Side-chain changes in a nanobody designed against an Actinomycetes transcriptional regulator

Target, a transcriptional regulator from Actinomycetes (possibly a single domain): MAADEPRPAPPGAGYAANRPYFVADTLDDLHGPTSGVVHLDARLDWSGEPVYDLDDPIELAYLYEVVLREGSRHEEFARWLDRPTLIRLWPTLFLPARVRALWERTFPVLAHEAPRTAAAG

Starting nanobody (VHH): QVQLVESGGGLVQAEGSLRLSCLVSGDPLSRAPLGWYRQAPGKQREFVARILSEKSPRYADSVRGRFTISKDNSKKTLYLQMGSLQPEDTAVYYCRLEFFDDYWGQGTQVTVSS

The predicted pose of the binder on its target:
């Protein structure tokens, strides 16, 4: 499938429940960008406009949410996520419960933060 | 559950203006990215405008300077103000909310006559 072909929009609530999720091999390799404007890989980006300003906290958090949901291999997580930033943002990220559980089980440092409004719903 | 309902489409003459609205029901309007996309007959759906942050809207090059995206959190409504419309803007316009499930409205037709 070509990277620029549109994908059919998935059904609303069913897509997140029915797909596999993945986790990085280690947090030690996560040295992704922390500032400035970045262009996310088309394979990960649902928006059709893959530009994120990491100096805006809302855009930074959204990039993390997209990468954590859509990443399928260690190299993708290591490309985009920064370890200290991931730990700092983790309590506030809106993530599918399965993604949050997988990463917290694999990396207990993430589970140190109390859940916030991200798990409501 | 999240639902998106577009309105405001219709027939308009070239160089005219139109404002689309998208009413968002459900929890996450203030936190989730919202955007407009369009699909002309026989073409792929394409990005028009997106607002991740109220300070930094994004636009496709083809509409920059002519279209303005905004949102009103109190009314739970996303807007697209379209000016200087051309026949090439004819399409079904869709509202999209990018939560961790991807939500789309059913679309509203915009037809620009020459």

The site comprised a target loop bearing Trp46, Ser47 and Glu49, a helix bearing Glu59 and Tyr62, a nonpolar stretch from Phe94 to Pro96, and the segment around Ala16. Initially, the binder's CDR1 lay against Tyr62 and Phe94, CDR2 spanned the loop and helix, and CDR3 reached Ala16, Trp46, Tyr62 and the nonpolar stretch. Residues are numbered sequentially along each chain, without an antibody numbering scheme.

Every structure and binding outcome described here was predicted by computation rather than measured. Each step made one change to the working design, the best up to that point, and was compared with it.

Step 1. Pro33Tyr, in CDR1, ranked worse. The proline had rested against target Tyr62, whereas the variant could not be placed reliably on the target. A large aromatic ring may not have fitted there.

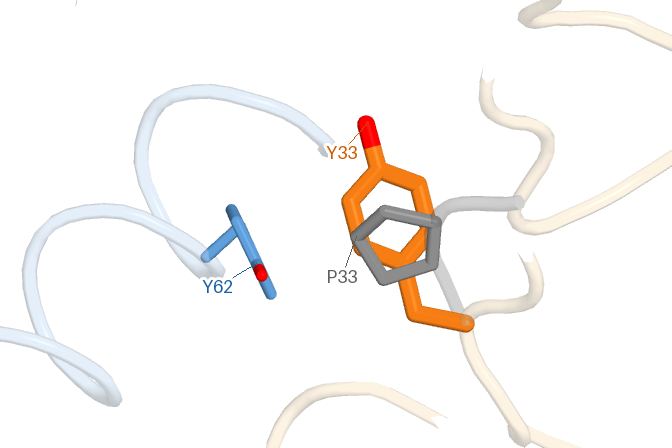
Pro33Tyr beside target Tyr62, with the old side chain in gray, the new one in orange and the target in blue. Only one of the repeated predictions is pictured each time, with dashes for its possible hydrogen bonds; some don't hold up in repeat predictions, and the text doesn't count them.

Step 2. Tyr103Asn, in CDR3, was disfavored by the calculation. The tyrosine had made no consistent contact with the target, and the variant gave no dependable complex, so the contacts did not explain the result.

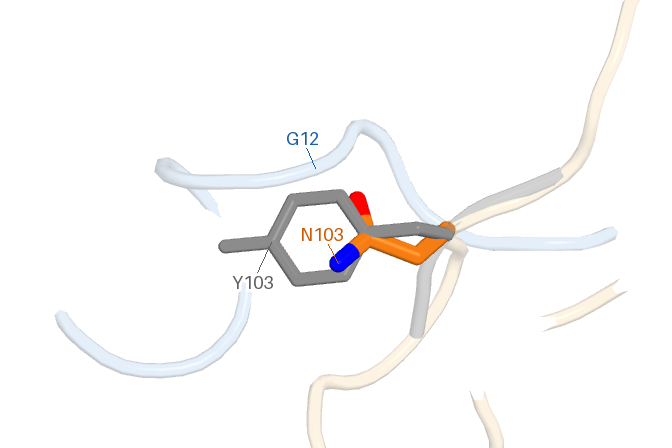
Tyr103Asn, overlaid on the earlier design's pose, near target Gly12.

Step 3. Arg58Phe, in CDR2, scored below the working design. The arginine had lain against target Glu49 and formed a salt bridge with Glu59; the variant's binding mode was uncertain. A neutral ring was probably a poor partner for this acidic patch.

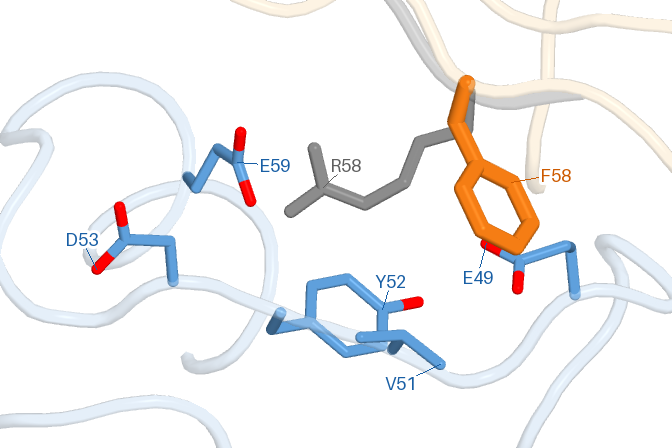
Arg58Phe, overlaid on the earlier design's pose, with target Glu49, Val51 and Glu59.

Step 4. Arg96Trp, in CDR3, was predicted to bind worse. The arginine had contacted target Trp46 and hydrogen-bonded to its backbone. No reliable arrangement emerged with tryptophan, whose rigid ring may have been unable to reproduce that geometry.

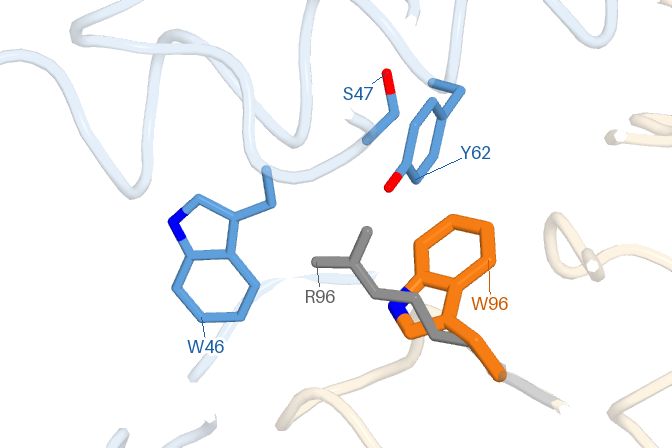
Arg96Trp, overlaid on the earlier design's pose, with target Trp46, Ser47 and Tyr62.

Step 5. Pro33Leu, in CDR1, ranked better and entered the working design. Like proline, leucine met target Tyr62. Binder Arg50 traded its contact and hydrogen bond with target Ser47 for a hydrogen bond to the Val51 backbone, while binder Leu52 lost touch with target Tyr52. A flexible aliphatic side chain may have filled the space better than proline without the bulk of tyrosine.

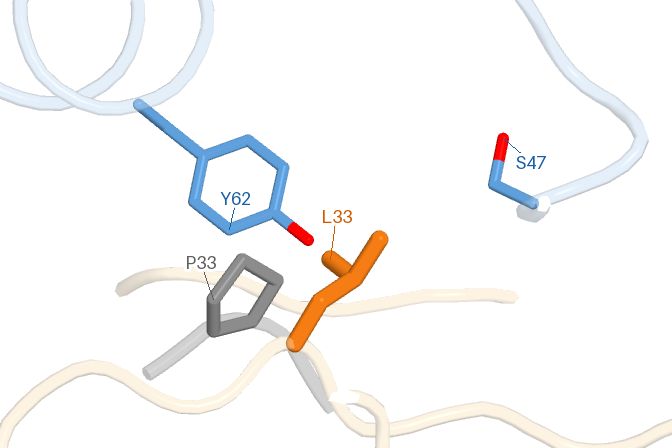
Pro33Leu with target Ser47 and Tyr62.

Step 6. Leu29Ile, in CDR1, ranked about the same and was not kept. Neither isomer engaged the target consistently, which may explain the tolerance. Binder Phe100 lost its contact with target Arg69 at no evident cost.

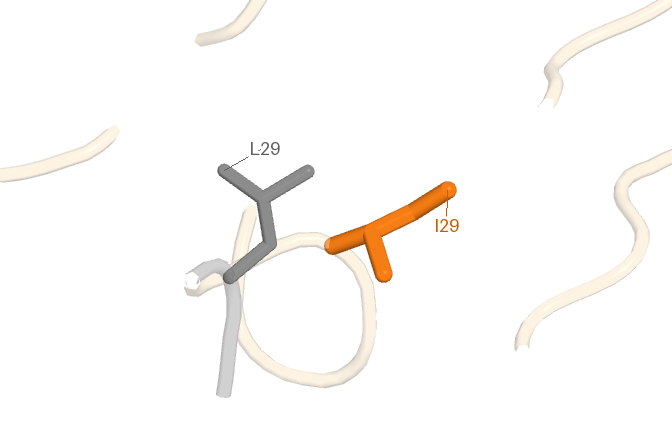
Leu29Ile, with no target residue close enough to be drawn.

Step 7. Glu98Ile, in CDR3, scored far above the working design and was adopted. Glutamate had touched target Trp46 and hydrogen-bonded to Tyr62. Isoleucine sat against Trp46 and Ser47, and binder Arg50 gained contact with target Glu49. Burying a charge among aromatic residues is costly, so a nonpolar replacement probably more than repaid the lost hydrogen bond.

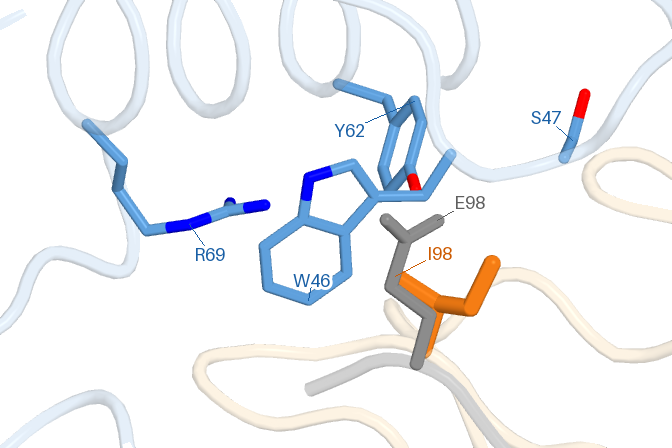
Glu98Ile among target Trp46, Ser47, Tyr62 and Arg69.

Step 8. Arg31Tyr, in CDR1, scored about level with the working design and was set aside. Tyrosine preserved the arginine's contact with target Phe94 but not its salt bridge to Glu65. Either the bridge contributed little or the ring compensated for it.

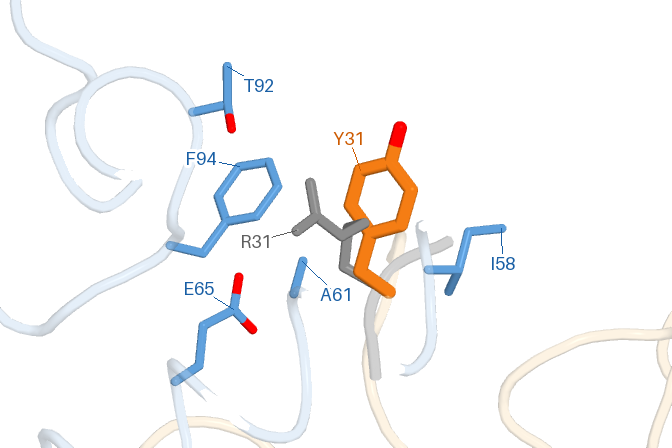
Arg31Tyr with target Ile58, Glu65 and Phe94.

Step 9. Phe100Gly, in CDR3, was disfavored. The phenyl ring had covered target Phe94, Leu95 and Pro96, whereas glycine only grazed Tyr15, Ala16, Trp46 and Arg69. Binder Leu52 also parted from target Ile58. Uncovering the nonpolar stretch was the likely cost.

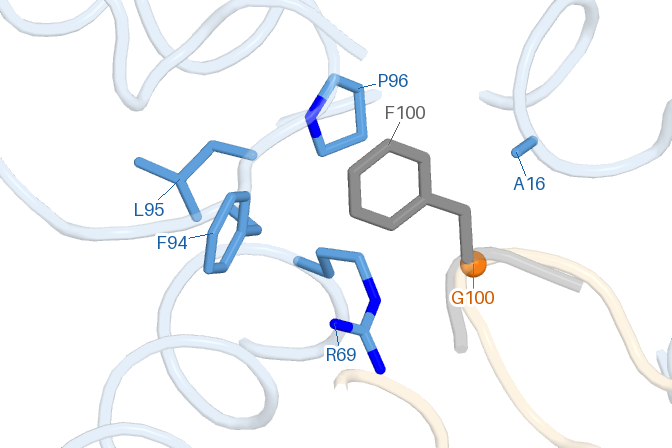
Phe100Gly with target Arg69, Phe94, Leu95 and Pro96.

Step 10. Arg31Met left the ranking essentially unchanged, and arginine was retained. Methionine, like tyrosine, stayed against target Phe94 without the Glu65 salt bridge. Together, these variants suggested that a sizeable side chain reaching Phe94 sufficed, whether charged or neutral.

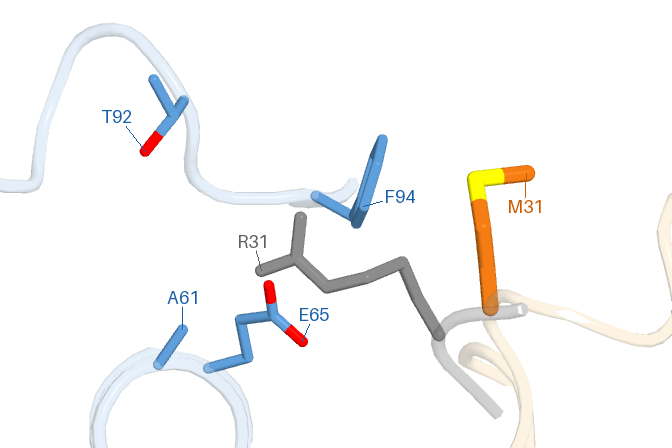
Arg31Met with target Ala61, Glu65, Thr92 and Phe94.

Step 11. Ser30Gly, in CDR1, was favored by the calculation and carried forward. Serine had no stable target contact, and glycine merely brushed Phe94. However, neighboring binder Arg31 now settled against target Ile58, Tyr62 and Glu65. The benefit may have been indirect, with glycine's backbone freedom letting the loop fit the helix more closely.

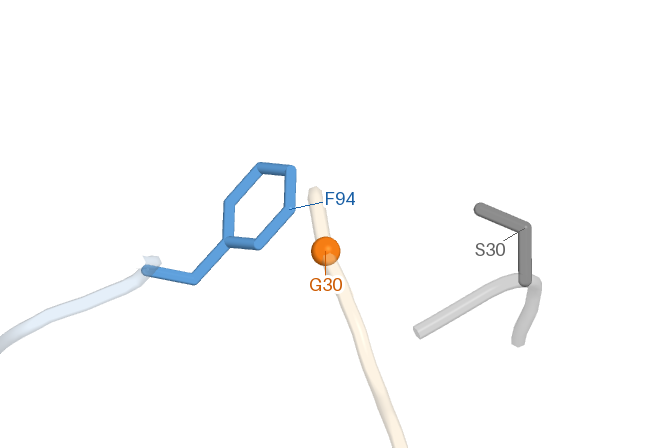
Ser30Gly near target Phe94, with the old binder overlaid on the new pose.

Step 12. Arg96Ile, in CDR3, ranked far worse. The arginine's contact and backbone hydrogen bond with target Trp46 disappeared, and isoleucine found no lasting partner. Binder Tyr37 also lost its hold on target Ser47, as did binder Arg50 on target Glu49. With tryptophan also disfavored, arginine's reach and hydrogen bonding appeared to anchor this target loop.

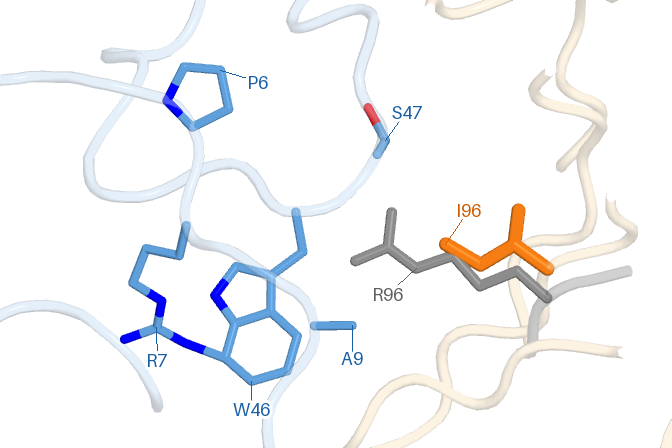
Arg96Ile with target Ala9, Trp46 and Ser47.

Step 13. Ile98Thr, in CDR3, was predicted to bind far worse. Threonine still touched target Trp46, although binder Tyr37 no longer leaned on target Ser47. This small contact difference hardly explained so large a drop, but threonine, like glutamate, was probably too polar for the aromatic surroundings.

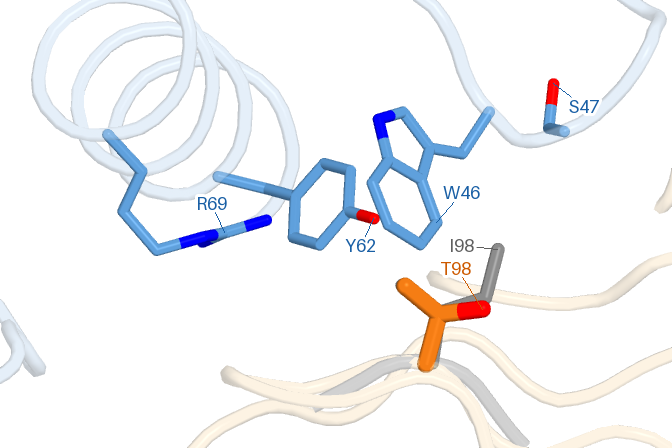
Ile98Thr among target Trp46, Ser47, Tyr62 and Arg69.

Step 14. Asp101Tyr, in CDR3, scored far below the working design. Aspartate had hydrogen-bonded to the backbone of target Tyr15 and Ala16. Tyrosine bonded to the Ala13 backbone instead and lay along Gly12, Ala13 and Ala16. Binder Phe100 exchanged target Arg69 for Ala119 and Ala120, while binder Arg50 lost target Glu49 and binder Arg58 lost its salt bridge to target Glu59. The larger side chain seemed to disturb the wider interface.

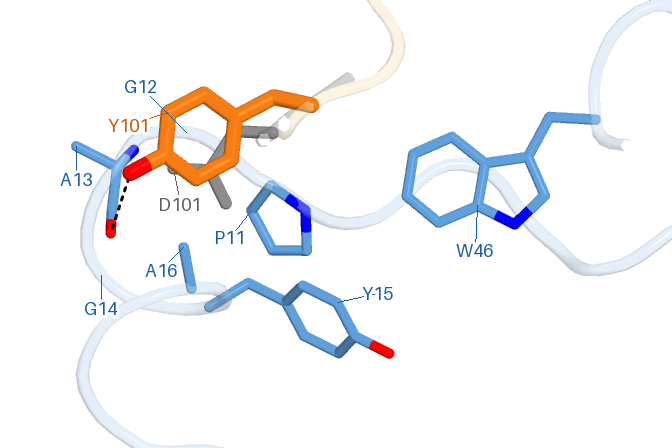
Asp101Tyr with target Gly12, Ala13, Tyr15 and Ala16.

Step 15. Arg58Tyr, in CDR2, was strongly disfavored. Tyrosine remained against target Glu49 and Val51 but lacked the arginine's Glu59 salt bridge and its hydrogen bond to the Val51 backbone. Binder Arg50 also lost contact with Glu49. As with phenylalanine, an aromatic surface apparently could not replace the positively charged group.

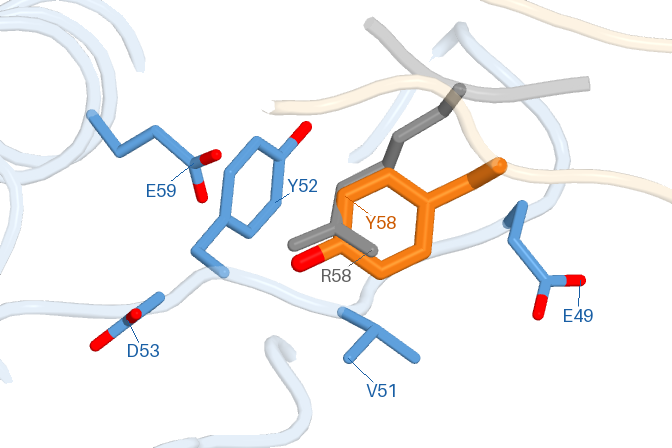
Arg58Tyr with target Glu49, Val51 and Glu59.

Step 16. Leu52Trp, in CDR2, ranked far worse. Leucine had nestled against target Ile58, Glu59 and Tyr62, and the variant yielded no trustworthy placement. Tryptophan was probably too large for this face of the helix.

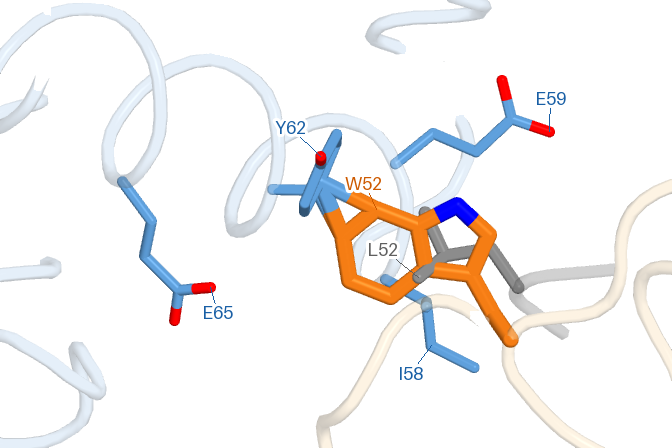
Leu52Trp with target Ile58, Glu59, Tyr62 and Glu65.

Step 17. Ser56Gly, in CDR2, was predicted to bind far worse. Serine had hydrogen-bonded to target Glu59, whereas the variant's position on the target was unresolved. Loss of the hydroxyl, added loop flexibility or both may have been responsible.

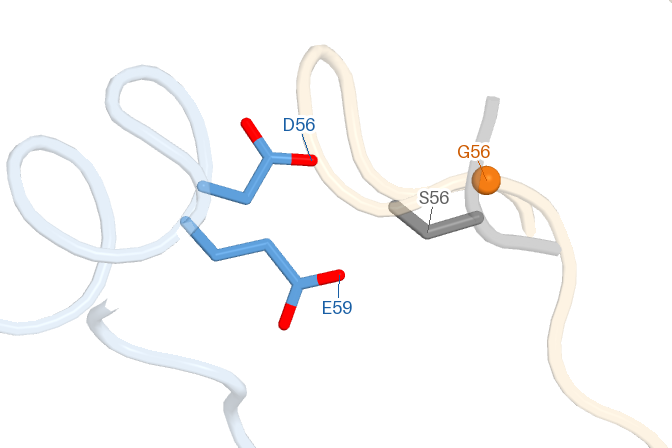
Ser56Gly, overlaid on the earlier design's pose, with target Asp56 and Glu59.

The best design overall combined Ser30Gly, Pro33Leu and Glu98Ile. It ranked far better than the starting nanobody, and its interface was predicted with confidence.

Final sequence: QVQLVESGGGLVQAEGSLRLSCLVSGDPLGRALLGWYRQAPGKQREFVARILSEKSPRYADSVRGRFTISKDNSKKTLYLQMGSLQPEDTAVYYCRLIFFDDYWGQGTQVTVSS

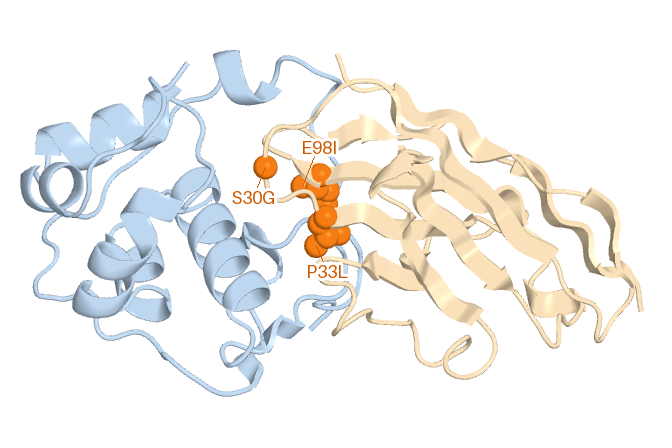
The whole final complex, with the target in pale blue, the binder in pale orange and the side chains that differ from the start as orange spheres.

Overall, the predictions favored nonpolar binder side chains against the target's aromatic residues: leucine at 33 and 52 beside Tyr62, isoleucine at 98 against Trp46, and phenylalanine at 100 over Phe94 to Pro96. Around these, they favored specific polar partners, with binder Arg58 and Ser56 engaging target Glu59, binder Arg96 bonding to the backbone of target Trp46, and binder Asp101 to that of target Tyr15 and Ala16. Binder Tyr37, Phe47, Arg50, Ser53, Phe99 and Asp102 also lined the interface but were never varied.

In CDR1, glycine was preferred to serine at 30, while 29 tolerated isoleucine and 31 tolerated tyrosine or methionine. The predictions argued against aromatic replacements at 33, 52, 58, 96 and 101, isoleucine at 96, polar or acidic residues at 98, glycine at 56 or 100, and, for no clear structural reason, asparagine at 103.